Editing a nanobody against a Vagococcus fluvialis protein

The target is a saccharopine dehydrogenase NADP-binding domain-containing protein from Vagococcus fluvialis, and the sequence used may be just one domain of it.

Target sequence: MKNKLLIIGGHGAVGSIILKDLIRKGIPESKIVIAGRNKEKMAAFIKKEKLAIDYLTLDIHQPVDKEVLKDIRMILMCIDQVGTEFVSELINLKIDYVDIYS

Starting nanobody (VHH): EVQLVESGGGVVQPGGSLRLSCVASRITVSTTGMAWYRQTPGNQRDWLATIFRNGDTVYADSVKGRFTVSRDNAKNTVYLQMNSLRPEDTALYYCRDLNTDYWGQGTLVTVSS

The predicted pose of the binder on its target:
Amino acid sequence: MKNKLLIIGGHGAVGSIILKDLIRKGIPESKIVIAGRNKEKMAAFIKKEKLAIDYLTLDIHQPVDKEVLKDIRMILMCIDQVGTEFVSELINLKIDYVDIYS
Amino acid sequence: EVQLVESGGGVVQPGGSLRLSCVASRITVSTTGMAWYRQTPGNQRDWLATIFRNGDTVYADSVKGRFTVSRDNAKNTVYLQMNSLRPEDTALYYCRDLNTDYWGQGTLVTVSS
Repeated sequence: MKNKLLIIGGHGAVGSIILKDLIRKGIPESKIVIAGRNKEKMAAFIKKEKLAIDYLTLDIHQPVDKEVLKDIRMILMCIDQVGTEFVSELINLKIDYVDIYS
Repeated sequence: EVQLVESGGGVVQPGGSLRLSCVASRITVSTTGMAWYRQTPGNQRDWLATIFRNGDTVYADSVKGRFTVSRDNAKNTVYLQMNSLRPEDTALYYCRDLNTDYWGQGTLVTVSS
């Protein structure tokens, strides 16, 4: 079921601000997942913020496992590096994509 | 609809142990994160522990070292092992699926001499 928002870098400086703002504006935590390379930092962030969200370990510069993204409707990119192959894969999967860094 | 049924609560003396169970239906526990909460009358539910989709765990400082969350995929069940129980652990205990806003009915734990 494609109903989740994935925030890549959601535990980072910019991503955390956006995540908290979305929750404050009424987006349920059950609709939000964060992703990044460092699972320890993501788990620590979730604990610190007492969030009821899961995380995905994901490196955008490696081939993506499509099964991992099967429930994702939209990706917010909150890190400054994007591989062209990753974005092309999102188009093929019909996943909406927003990059805050351009 | 996702259903979560907590069990294993009871009355135990301080220093005792209990193992709570959360049996899930309509979801597979290995594909979602699961969390435990507790609630005393007049207060909001307090987060205790999370087991993430990948099996990693985090604990609230108040229970770290005393409580252990685990998962049995064959039984589609998440557990909370509670050791060194204290009177302040008396509460209604709930499990939660991180993919939904559903809560179980809770299971009551009373720690009393």

The site spans helix residues such as K39, A43, I46 and K47, a loop from A52 to D54, and strand residues including K4, Y55 and L56. Numbering runs sequentially along each chain and follows no antibody scheme. All structures and binding effects here are computed estimates that only experiments could confirm.

Each design makes one edit to the current lead, which at first is the starting nanobody.

In the binder's CDR3, N99 hydrogen bonds to target K4. What does N99A do?

Prediction: The modelled interaction gets much weaker, and no reliable pose emerges. Alanine has no polar side chain to offer the lysine, which may explain the loss.

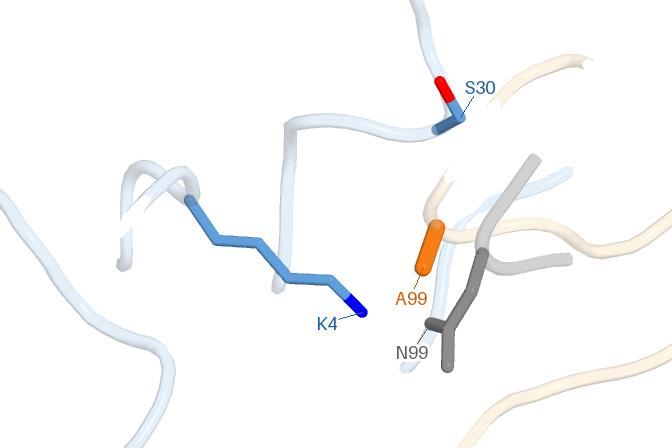
N99A near target K4 and S30, with the old side chain gray, the new one orange and target residues blue. Throughout, dashed lines are the polar contacts of just the one model drawn; the text counts only contacts that most of the models share.

Binder R96, also in CDR3, rests against target A52. How does R96L fare?

Prediction: It is far inferior by the score, with an uncertain placement. Leucine should suit an alanine neighbor, so this contact does not explain the result.

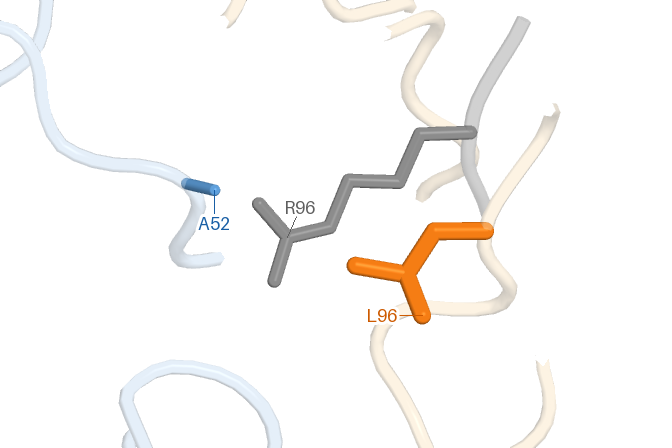
R96L beside target A52.

In CDR2, binder R53 packs against target D54 and L56, and makes both a salt bridge and a backbone hydrogen bond with D54. What follows from R53V?

Prediction: The edit is predicted to weaken binding greatly, leaving no dependable pose. Valine probably lacks the reach and charge to engage the aspartate.

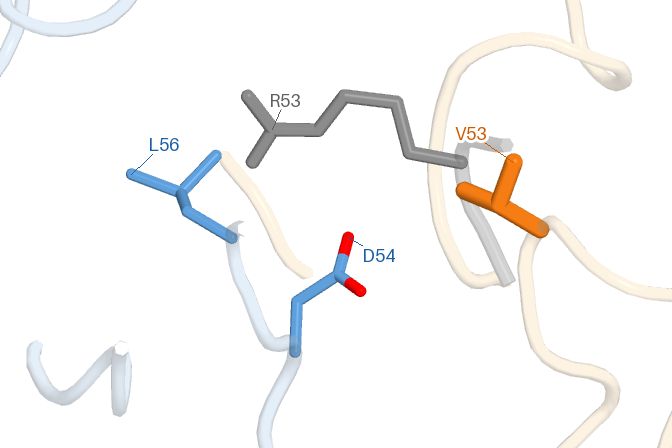
R53V with target D54 and L56.

Binder F52 in CDR2 lies against target A43, I46, D54 and Y55. Is F52I favorable?

Prediction: It is computed to be very unfavorable, and the complex is poorly defined. Isoleucine stays hydrophobic but likely cannot cover the same surface as a flat ring.

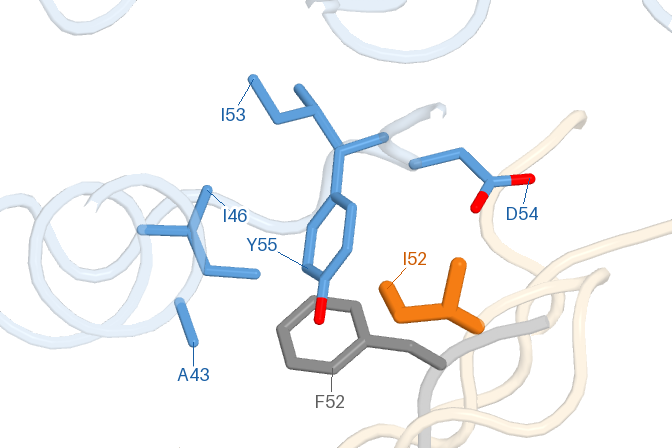
F52I among target A43, I46, D54 and Y55.

What if binder R53, the salt-bridge partner of target D54, receives a polar side chain through R53N?

Prediction: The modelled interaction becomes far weaker, with no trustworthy arrangement. Polarity alone seems insufficient, as asparagine is short and neutral.

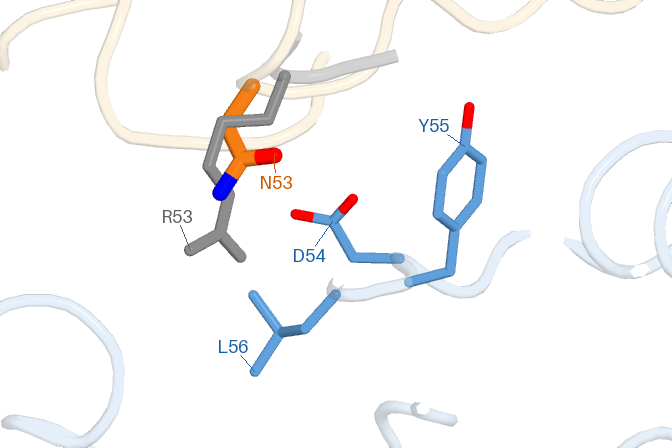
R53N near target D54, Y55 and L56.

Binder D101 in CDR3 only grazes target S30. What is the effect of D101V?

Prediction: The design is much inferior by the score and cannot be placed with confidence. So faint a contact does not account for this, though the aspartate might support the loop's shape.

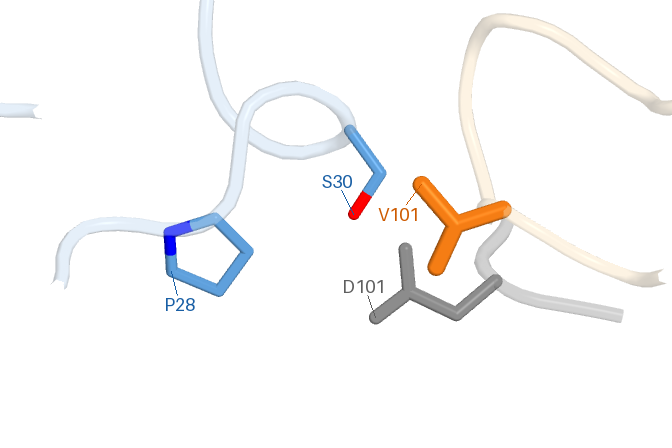
D101V overlaid on the earlier design's pose, near target P28 and S30.

Binder L98 in CDR3 nestles against target A52 and I53. How does L98R compare?

Prediction: Binding is predicted to weaken sharply, and the pose is unresolved. A long, charged side chain is probably a poor match for these nonpolar neighbors.

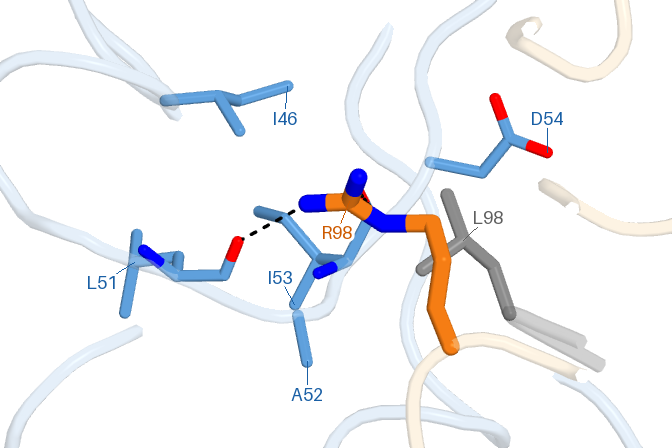
L98R with target A52, I53 and D54.

N99E puts a negative charge where binder N99 hydrogen bonds to target K4. What happens?

Prediction: The edit is computed to be strongly unfavorable, without a credible pose. Glutamate could in principle pair with lysine, but it may be too long for this spot.

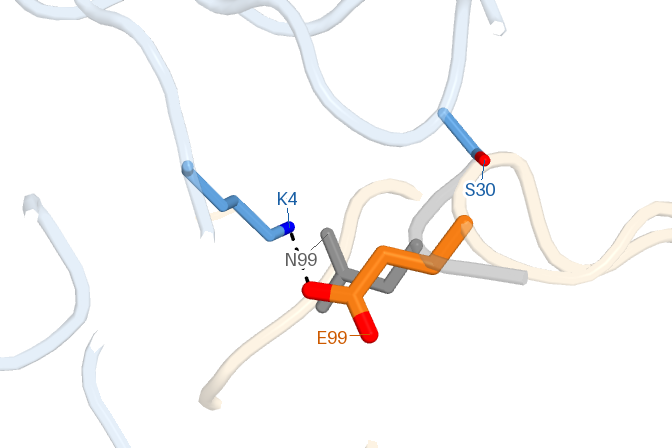
N99E near target K4 and S30.

What about N99Y, which replaces the binder amide facing target K4 with an aromatic ring and a hydroxyl?

Prediction: The modelled interaction gets much weaker, and its geometry is uncertain. The ring may be too bulky, holding the hydroxyl far from where the amide sat.

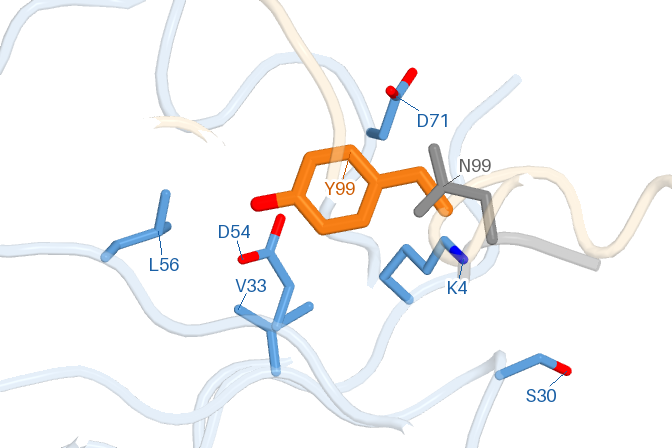
N99Y with target K4, S30, D54 and D71 among its surroundings.

Binder F52 contacts target A43, I46, D54 and Y55. How does F52L perform?

Prediction: It is far inferior by the score, and no convincing complex forms in the model. As with isoleucine, an aliphatic side chain apparently cannot stand in for the ring.

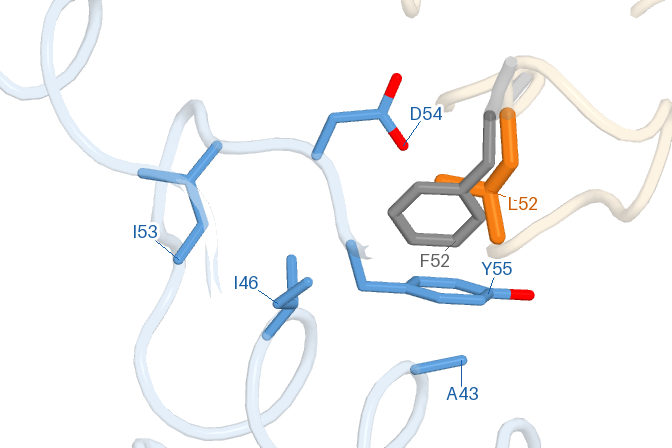
F52L superimposed on the earlier design's pose, with target A43, I46, D54 and Y55.

N99T exchanges the binder's hydrogen-bond partner for target K4 for a branched alcohol. What is the result?

Prediction: It is predicted to weaken binding severely, with the placement in doubt. Threonine can hydrogen bond, so its branching close to the backbone may be the obstacle.

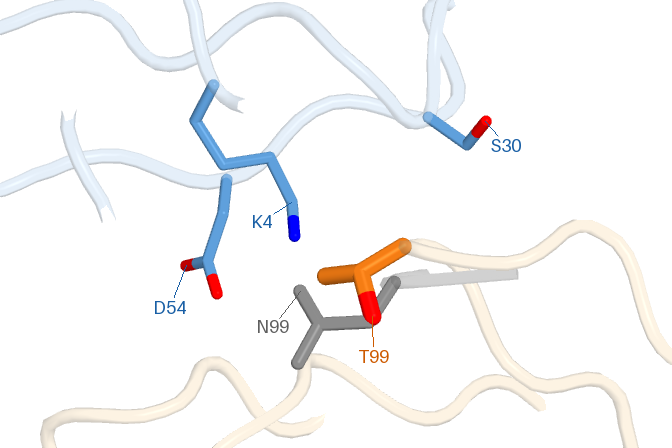
N99T near target K4, S30 and D54.

Binder V58 in CDR2 leans on target K47. What does V58L do?

Prediction: The modelled interaction gets stronger, and this design becomes the current lead. L58 keeps the K47 contact and also reaches target A43, which binder F52 no longer touches. Elsewhere, binder R53 gains a salt bridge to target D71. Leucine's extra reach across the helix likely helps, and the new charge pair may contribute.

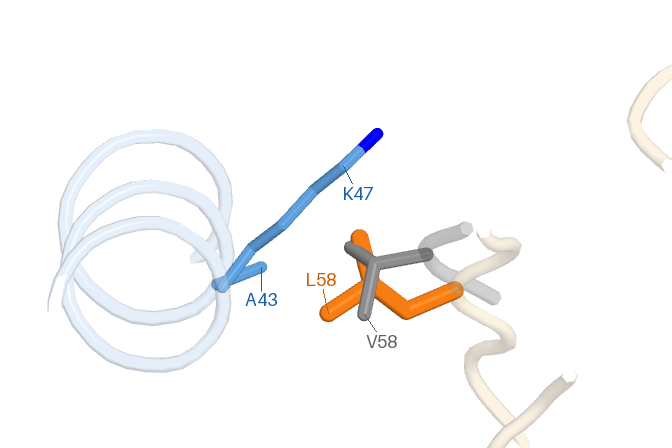
V58L against target A43 and K47.

In the current lead, binder D56 of CDR2 packs against target K39, forms a salt bridge with it and hydrogen bonds to target Y55. Is D56W favorable?

Prediction: It is computed to be highly unfavorable and yields no reliable pose. Tryptophan removes the negative charge and adds bulk, and either could disrupt this polar cluster.

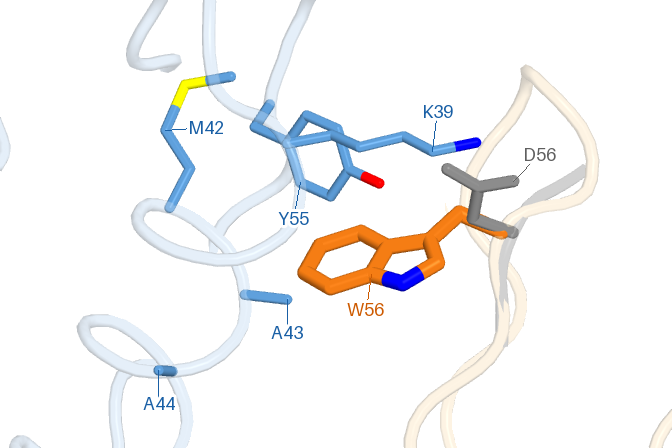
D56W laid over the earlier design's pose, near target K39, A43 and Y55.

With L58 present, binder F52 touches target I46, D54 and Y55. How does F52V compare?

Prediction: The modelled interaction is much weaker, and the nanobody's position is unclear. Valine is the smallest replacement so far, reinforcing the inference that the broad ring matters.

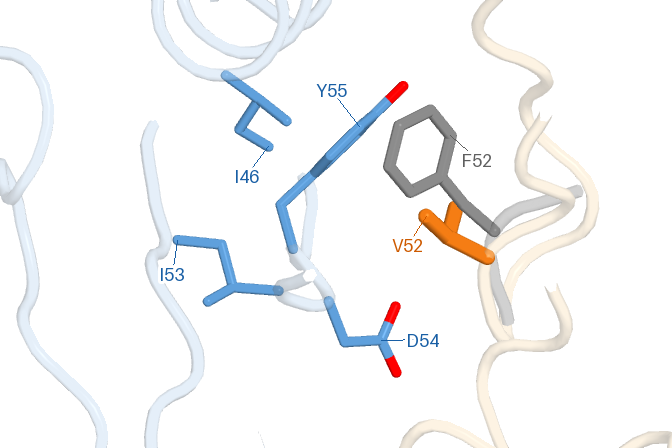
F52V with target I46, D54 and Y55.

Binder R53 now pairs with both target D54 and D71, while keeping its backbone bond to D54 and its packing on D54 and L56. What does R53V do in this setting?

Prediction: The design is far inferior by the score and lacks a dependable pose. Valine can form neither salt bridge, which is the likely cost.

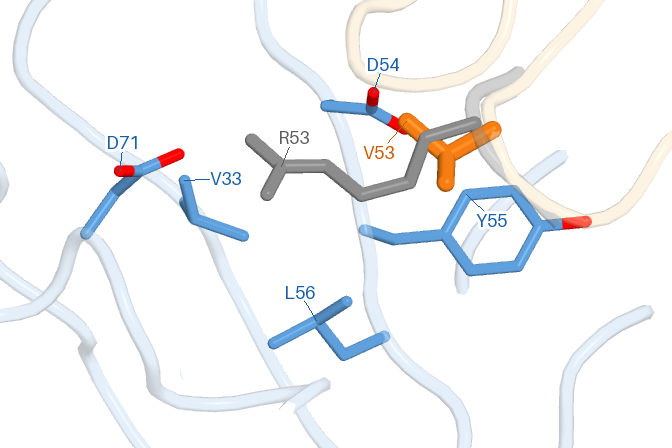
R53V near target D54, L56 and D71.

What follows from D56I, at the binder aspartate that engages target K39 and Y55?

Prediction: Binding is predicted to weaken greatly, with no well-defined complex. Isoleucine is much smaller than tryptophan, so their shared loss of the carboxylate looks more important than bulk.

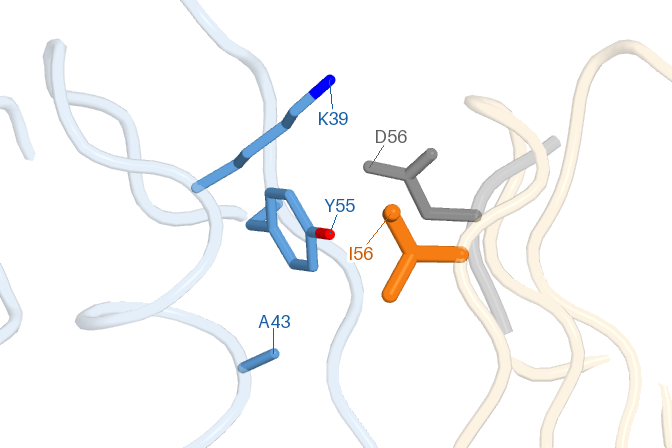
D56I with target K39, A43 and Y55.

In CDR1, binder G33 makes a backbone hydrogen bond to target D54. How does G33Y fare?

Prediction: The edit is computed to be very unfavorable, and the pose is doubtful. A large ring may block the close approach that the backbone bond requires.

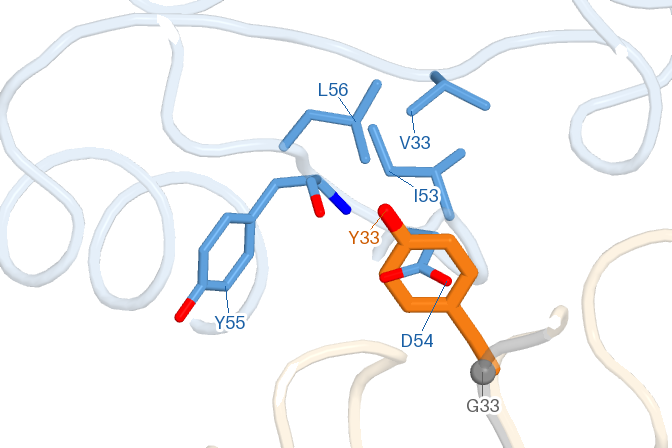
G33Y overlaid on the earlier design's pose, near target I53, D54 and Y55.

In the current lead, binder N99 packs against target K4 and shares a backbone hydrogen bond with it. What does N99S do?

Prediction: It is predicted to strengthen binding, and the design becomes the current lead. S99 hydrogen bonds to K4, although binder R53 now sits near that lysine's like charge. Serine is short, polar and unbranched, a combination that alanine, glutamate, tyrosine and threonine each lack. Those were tried before V58L, however, so the background may also matter.

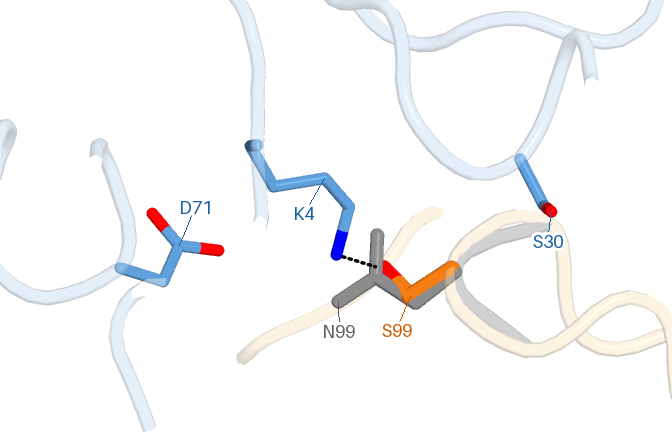
N99S with target K4, S30 and D71.

The best design overall carries V58L+N99S. It is far superior to the starting nanobody by the score, and its interface is modelled with confidence.

Final sequence: EVQLVESGGGVVQPGGSLRLSCVASRITVSTTGMAWYRQTPGNQRDWLATIFRNGDTLYADSVKGRFTVSRDNAKNTVYLQMNSLRPEDTALYYCRDLSTDYWGQGTLVTVSS

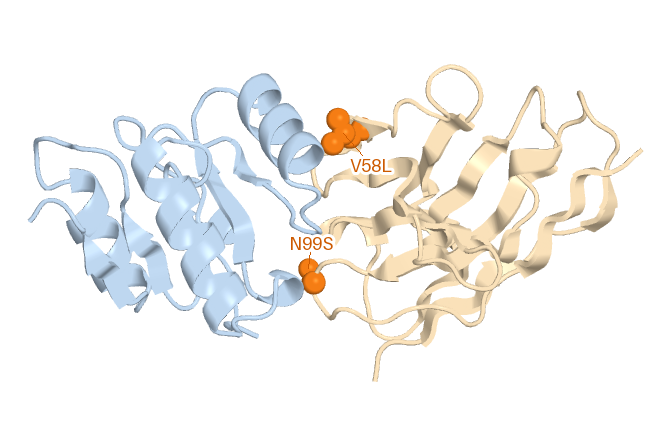
The whole final complex, with the target pale blue, the binder pale orange and the side chains that differ from the start as orange spheres.

For this target, the predictions favor an interface led by CDR2. Binder position 52 appears to need a broad aromatic ring against target I46, D54 and Y55. Position 53 favors arginine, long and positive enough to pair with target D54 and D71, and position 56 favors aspartate for target K39 and Y55. At position 58, leucine spans target A43 and K47 and is preferred to valine.

Around this core, the predictions favor glycine at binder position 33 beside target D54, leucine at 98 against target A52, and a small, unbranched polar residue at 99 facing target K4, with serine the best tried. Binder N54 also contacts target Y55, and binder W47, Y59 and D61 gather around target K47, but these positions are untested.

The modelled results argue against aliphatic replacements for binder F52, neutralizing R53 or D56, adding a ring at 33, placing arginine at 98, and using nonpolar, long or branched side chains at 99. They also favor keeping binder R96 and D101, even though their sparse contacts do not reveal why.